The target is a helix-turn-helix domain-containing protein from Trueperella pyogenes.

Target sequence: MRIENQIKAEAVRAGVQIKDLATAMGTSRENLSRSFSGRRDMRTSEVVAAAEALGVDLEILWARATEQNKANKGAV

Starting nanobody, numbered sequentially: QVQLVESGGGLVQAGGSLRLSCAASGSTSSIYAMGWYRQAPGKQRDFLAVINIRGITLYADSVKGRFTISRDNAKNTAYLQMNSLKVEDTAVYYCAARDRRTFEQWYWGQGTQVTVSS

Structure prediction before any mutation:
């Protein structure tokens, strides 16, 4: 699973709109939307900025992405 | 477990200011972020602001420039300074905290009423 998908899920859980997250990250709404749609990979610095803005521990965010990959691989 | 208690709500005239406090107690060493939400009667809960342990903030556009979130890590307390209050800011204000250990789970306070009169 892409880290961008986990970031989007965390924004939804927090009730944070894409435009507000983009502002906090110092990027445009369009650029962030492209990252969430899979048209663009986020740079590491953008992942860090998103996690900090959403109040999510970066290590936990990466752990979720890793667990999802392992769950998919072991699922059958 | 973490318990959150909001204070500082009340009645205020439009254009006025109010400062909310949210004190966390219990297993507070694992709190990573604290935030504020509000819910008016008949409406869904709205996100307002969040602050992480490093002091990084995020605001909803609707309150940017009028509301300021802050925290005191030594006291495990978050604050919401609300300026230029409007009648539409009338709501129950809830403090929330995200525990690093409780994956995806938020702790919620009981809420404090803010009423803005014209």
């Amino acid at each position: 699973m892409r880290i961008e998908n986990q970031i989007k899920a965390e924004a939804v859980r927090a009730g944070v709109q894409i435009k507000d997250l983009a502002t906090a990250m110092g990027t445009s709404r369009e650029n962030l939307s492209r990252s969430f749609s899979g048209r663009r990979d986020m740079r590491t610095s953008e992942v860090v900025a998103a996690a900090e803005a959403l109040g999510v521990d970066l290590e936990i965010l990466w752990a979720r992405a890793t667990e999802q990959n392992k769950a998919n691989k072991g699922a059958v | 477990q973490v318990q959150l208690v909001e204070s500082g709500g009340g009645l205020v005239q439009a254009g006025g200011s109010l400062r909310l406090s949210c004190a966390a107690s219990g297993s507070t060493s694992s709190i990573y972020a604290m935030g504020w939400y509000r819910q008016a009667p008949g409406k869904q809960r709205d996100f307002l602001a969040v602050i992480n342990i490093r002091g990084i903030t995020l605001y909803a556009d609707s309150v940017k420039g009028r509301f300021t979130i802050s925290r005191d890590n030594a006291k495990n307390t978050a604050y919401l300074q609300m300026n230029s209050l409007k009648v539409e800011d009338t709501a129950v204000y809830y403090c929330a905290a995200r525990d690093r250990r409780t994956f995806e789970q938020w702790y919620w306070g009981q809420g404090t009423q803010v009423t803005v009169s014209s």

Every structure and binding outcome here was computed, and none was measured.

## Step 1: CDR1 and CDR2

Tyr32Glu + Arg54Trp ranked far worse than the starting design. The binder's Tyr32 had rested against target Gly55, Val56 and Asp57, while Arg54 formed a salt bridge with target Glu52. The variant could not be placed confidently. Putting an acid near Asp57 and removing the salt bridge were both plausible costs.

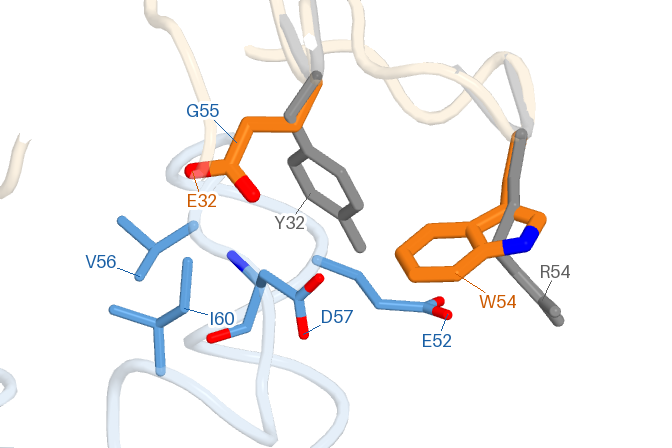
Tyr32Glu + Arg54Trp laid onto the earlier pose, with old side chains in gray, new ones in orange and target residues, including Glu52 and Asp57, in blue. Only one of the repeated predictions is pictured each time, with dashes for its possible hydrogen bonds; the text goes by what most predictions agree on, which may be fewer bonds.

## Step 2: Position 56

Ile56Val was predicted to be helpful and became the running best. This CDR2 residue touched target Glu52 both before and after losing a carbon, so the contacts did not explain the gain.

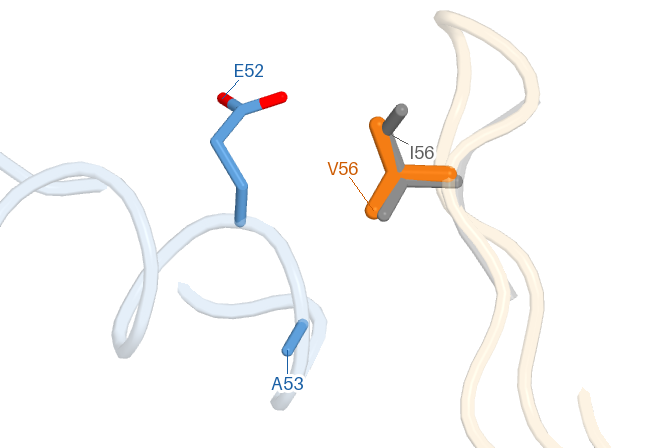
Ile56Val beside target Glu52 and Ala53.

## Step 3: Neighbors in CDR3

Thr102Asn + Phe103Leu outperformed the running best in silico and replaced it. Thr102 had only grazed target Arg64, and asparagine made no lasting contact. Leucine kept the phenylalanine's contacts with target Glu10, Val56, Ile60 and Arg64, though not Leu61. This partly hydrophobic patch apparently needed no aromatic ring, but neither edit could be credited alone.

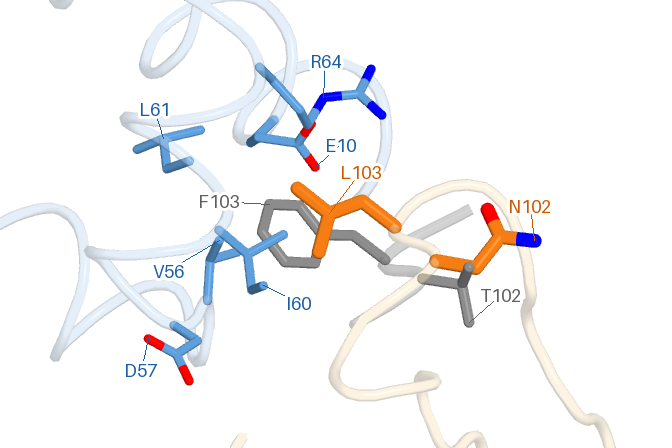
Thr102Asn + Phe103Leu near target Glu10, Val56, Ile60, Leu61 and Arg64.

## Step 4: Positions 28, 56 and 104

Thr28Ile + Val56Arg + Glu104Ser ranked worse. Binder position 28 made no steady contact either way. Arg56 stayed against target Glu52 and added a hydrogen bond to the backbone of Ala24. In CDR3, however, Glu104 had formed salt bridges with target Arg13 and Arg64, whereas serine only brushed Arg64. Leaving those arginines without a close partner may have outweighed the new bond.

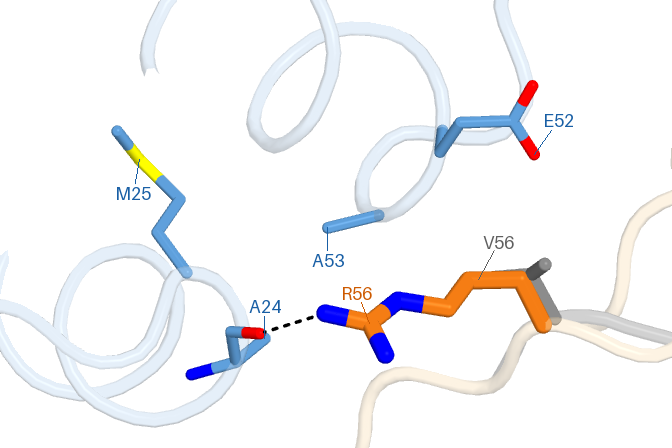
Val56Arg with target Ala24, Met25, Glu52 and Ala53.

## Step 5: Positions 56, 100 and 104

With Val56Arg + Arg100Tyr + Glu104Asp, the nanobody was far less likely to bind, by the model. No reliable complex emerged. Tyrosine could not reproduce the salt bridge from the binder's Arg100 to target Asp57, and aspartate offered less reach toward target Arg13 and Arg64. Any of the edits could have contributed.

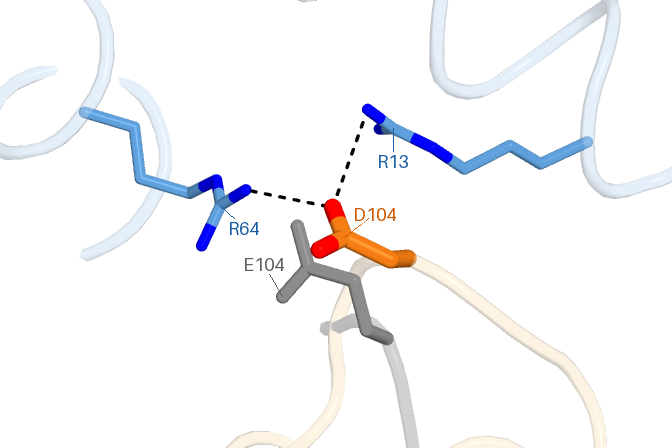
Glu104Asp beside target Arg13 and Arg64.

## Step 6: Positions 52 and 103

Asn52Ile + Leu103Gly underperformed badly in silico. In CDR2, Asn52 had hydrogen-bonded to target Glu52, including its backbone, which an isoleucine side chain cannot do. Glycine removed the side chain covering the patch around target Ile60. The binding position became uncertain, perhaps because polar and hydrophobic anchors went together.

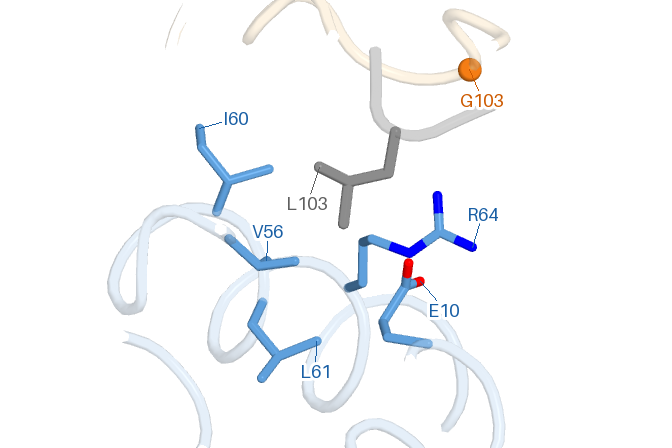
Leu103Gly laid onto the earlier pose, near target Val56, Ile60 and Leu61.

## Step 7: Positions 32 and 56

Tyr32Ser + Val56Thr was predicted to be harmless but no improvement, so the running best stood. Serine traded the ring's packing for a hydrogen bond to the backbone of target Gly55. Threonine stayed against target Glu52 and also hydrogen-bonded to it, while the binder's Arg98 gained a bond to the backbone of target Leu54. These polar contacts may have offset the lost ring.

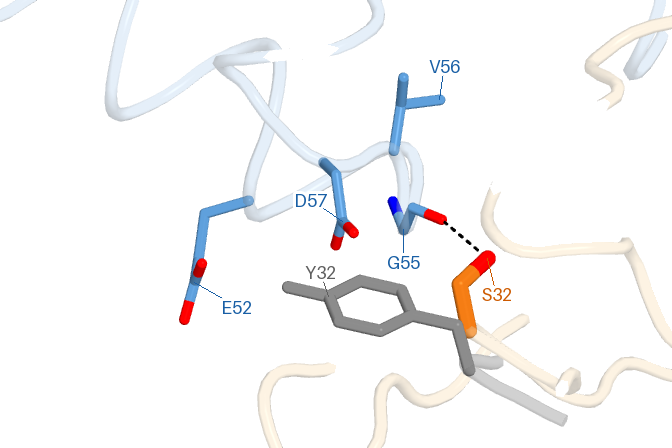
Tyr32Ser with target Gly55, Val56 and Asp57.

## Step 8: Leucine at 32

Tyr32Leu alone ranked far worse, and the model found no convincing placement. Leucine has neither tyrosine's flat face to lay on the target's Gly55–Asp57 loop nor serine's hydroxyl to bond with it. Hydrophobicity by itself seemed insufficient here.

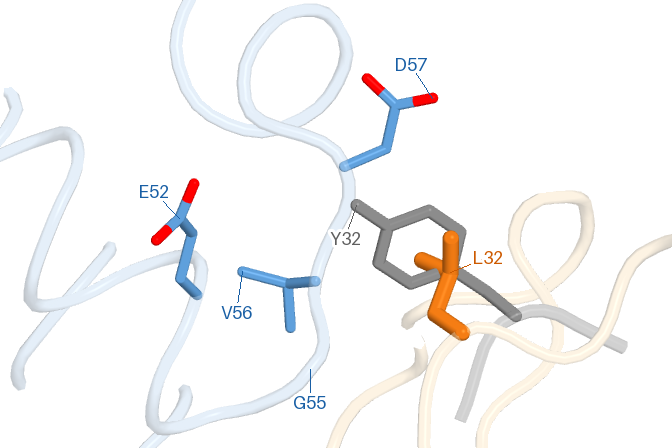
Tyr32Leu near target Gly55, Val56 and Asp57.

## Step 9: Positions 58, 59 and 104

Leu58Thr + Tyr59Phe + Glu104Tyr was predicted to be harmful. Leu58, in CDR2, had nestled among target Val16, Leu21, Ala24 and Ala53. Threonine kept Ala24 and hydrogen-bonded to the Ala53 backbone, but lost Val16 and Leu21. Binder position 59 skimmed target Asp20 as before.

Tyr104 replaced the salt bridges with packing against target Arg13 and Arg64 and a hydrogen bond to Arg64, and the binder's Leu103 gained contact with target Leu61. The lost hydrophobic contacts at 58 looked like the likeliest cost.

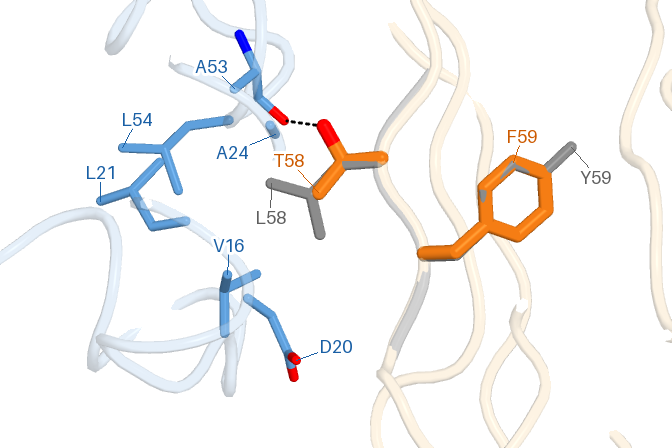
Leu58Thr + Tyr59Phe near target Val16, Asp20, Leu21, Ala24 and Ala53.

## Step 10: Lysine at 100

Arg100Lys made the design far less likely to bind, by the model. The positive charge remained, but the salt bridge to target Asp57 gave way to glancing contact with Asp57 and Ile60. Arginine's longer reach and forked, hydrogen-bonding tip probably mattered as well as its charge.

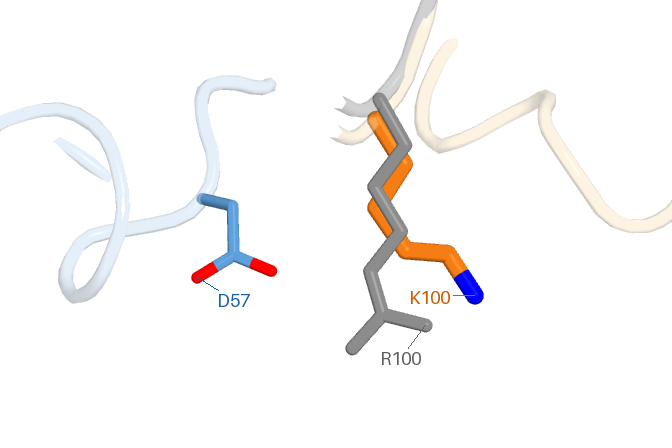
Arg100Lys beside target Asp57.

## Step 11: Glycine at 32

Tyr32Gly ranked far below the running best. Of the ring's contacts with target Gly55, Val56 and Asp57, only a faint touch on Gly55 survived. Unlike serine, glycine had no side chain to offer a hydrogen bond in exchange.

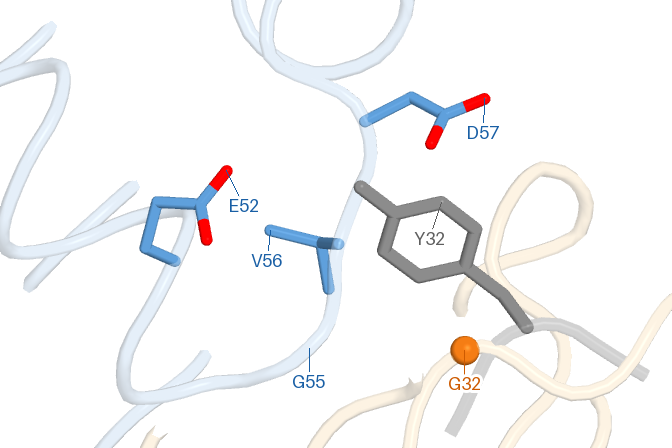
Tyr32Gly near target Gly55, Val56 and Asp57.

## Step 12: Positions 32 and 58

Tyr32Leu + Leu58Ile underperformed by a wide margin in silico. With no trustworthy complex, the fate of the contacts at the target's Gly55 loop and around Leu21 was unknown. Tyr32Leu had already done this alone, so the step said little about isoleucine.

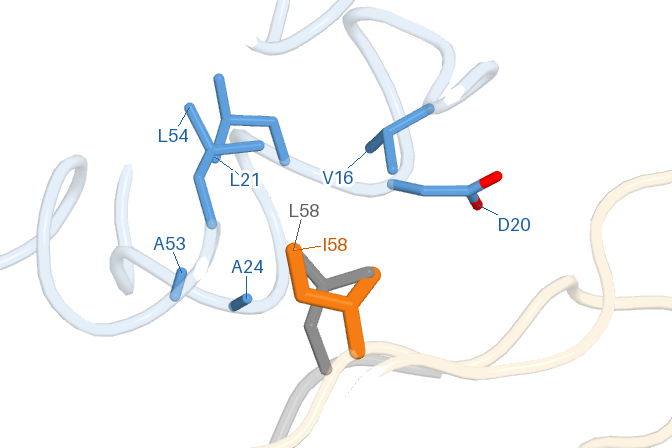
Leu58Ile among target Val16, Leu21, Ala24 and Ala53.

## Step 13: Positions 52, 58 and 103

Asn52Ser + Leu58Ile + Leu103Ile was predicted to be very harmful. Serine still hydrogen-bonded to target Glu52 but lost the backbone bond. Ile58 touched target Asp20 in place of Leu21, while Ile103 kept the same partners as leucine.

Elsewhere, the binder's framework Asp61 lost its backbone hydrogen bond to target Asp20, and added packing on target Glu52, Ala53 and Arg64 did not compensate. The changes suggested a poorer fit around CDR2, without singling out an edit.

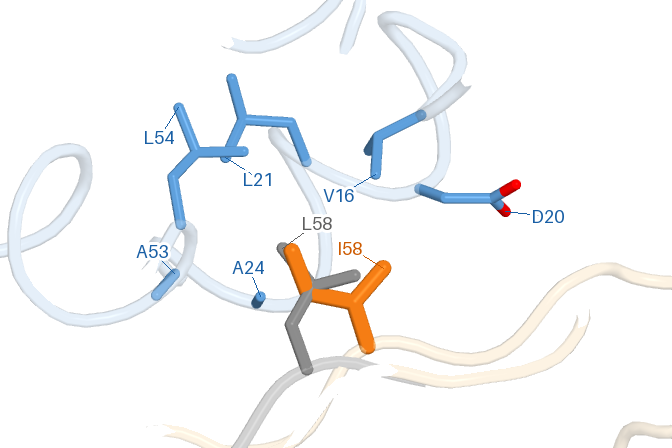
Leu58Ile with target Val16, Asp20, Leu21, Ala24 and Ala53.

## Step 14: Valine at 58

On its own, Leu58Val ranked far worse. Valine touched target Asp20, Ala24 and Ala53 but missed Val16 and Leu21. The binder's Asn52 also lost a hydrogen bond to target Glu52, although Arg98 gained one to the backbone of target Leu54. Threonine, isoleucine and valine all branch close to the backbone, and all lost Leu21, suggesting that leucine's more distant fork suited this pocket.

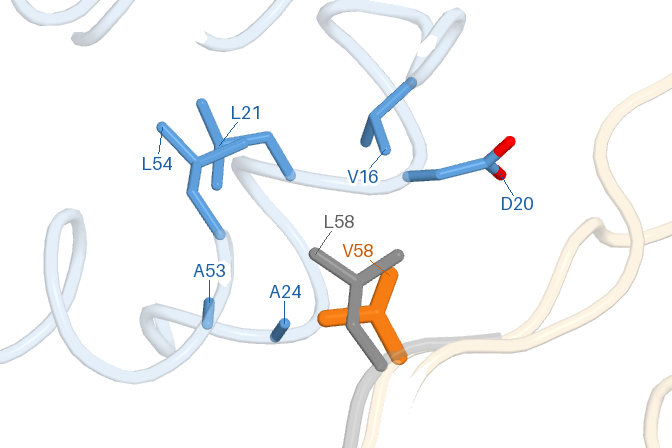
Leu58Val with target Val16, Asp20, Leu21, Ala24 and Ala53.

## Step 15: Positions 32, 101 and 103

The model rated Tyr32Val + Arg101Lys + Leu103Val far less likely to bind. It could not settle on a complex. The binder's Arg101 had made only marginal contact with target Ile60, so suspicion fell more on the valines, which replaced larger side chains at the target's Gly55 loop and Ile60 patch.

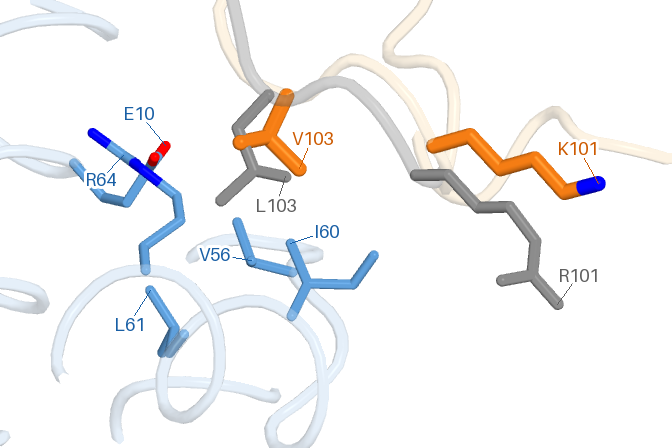
Arg101Lys + Leu103Val near target Glu10, Val56, Ile60, Leu61 and Arg64.

## Step 16: Positions 32, 50 and 104

Tyr32Phe + Val50Leu + Glu104Tyr ranked better and became the running best. Phenylalanine preserved the contacts with target Gly55, Val56 and Asp57, so tyrosine's hydroxyl appeared dispensable. In CDR2, Val50 had only brushed target Ala53 and Leu54, whereas the longer leucine sat firmly against Leu54.

Tyr104 again exchanged salt bridges for packing on target Arg13 and Arg64 and a hydrogen bond to Arg64, a reasonable trade because aromatic rings pair well with arginine. The binder's Arg98 gained a bond to the backbone of target Leu54, and Phe47 lost contact with target Gly15. The improvement belonged to the edits as a set.

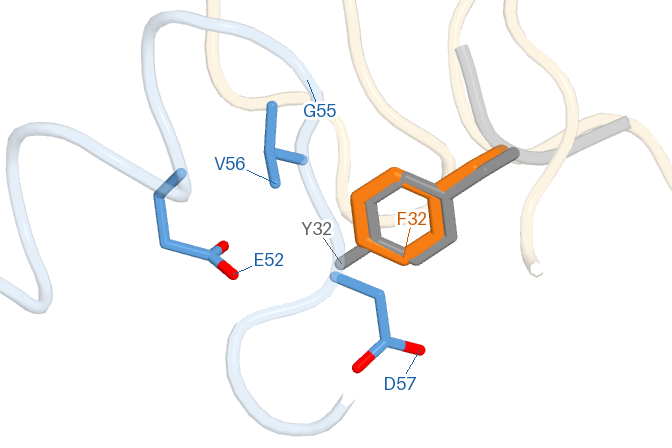
Tyr32Phe with target Gly55, Val56 and Asp57.

## What the target wants

The overall best carried Tyr32Phe + Val50Leu + Ile56Val + Thr102Asn + Phe103Leu + Glu104Tyr. It ranked far better than the start, with a confidently predicted interface.

Final sequence: QVQLVESGGGLVQAGGSLRLSCAASGSTSSIFAMGWYRQAPGKQRDFLALINIRGVTLYADSVKGRFTISRDNAKNTAYLQMNSLKVEDTAVYYCAARDRRNLYQWYWGQGTQVTVSS

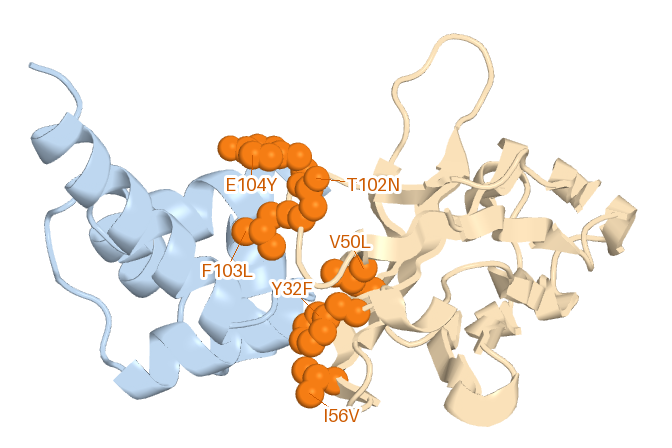
The final complex, with the target in pale blue, the binder in pale orange and side chains that differ from the start as orange spheres.

The predictions favor an aromatic ring at binder position 32 against the target's Gly55–Asp57 loop, with serine tolerated alongside Val56Thr. They favor leucine at 58 to reach target Val16 and Leu21, and arginine at 100 to pair with target Asp57.

The best combination also had leucine at 50 on target Leu54, leucine at 103 on the Ile60 patch, and tyrosine at 104 against target Arg13 and Arg64. The binder's Asn52, Arg54 and Val56 surrounded target Glu52. Binder Tyr37, Phe47, Asp61 and Arg98, never edited, engaged target Ala14, Val16, Lys19 and Glu10, respectively.

The clearest things to avoid, by the model, are leucine or glycine at 32, valine at 58 and lysine at 100. Replacing Asn52 or shrinking Leu103 also looked risky, though only in combinations. At the main anchors, the predictions favor matching a side chain's shape and reach as well as its charge or hydrophobicity.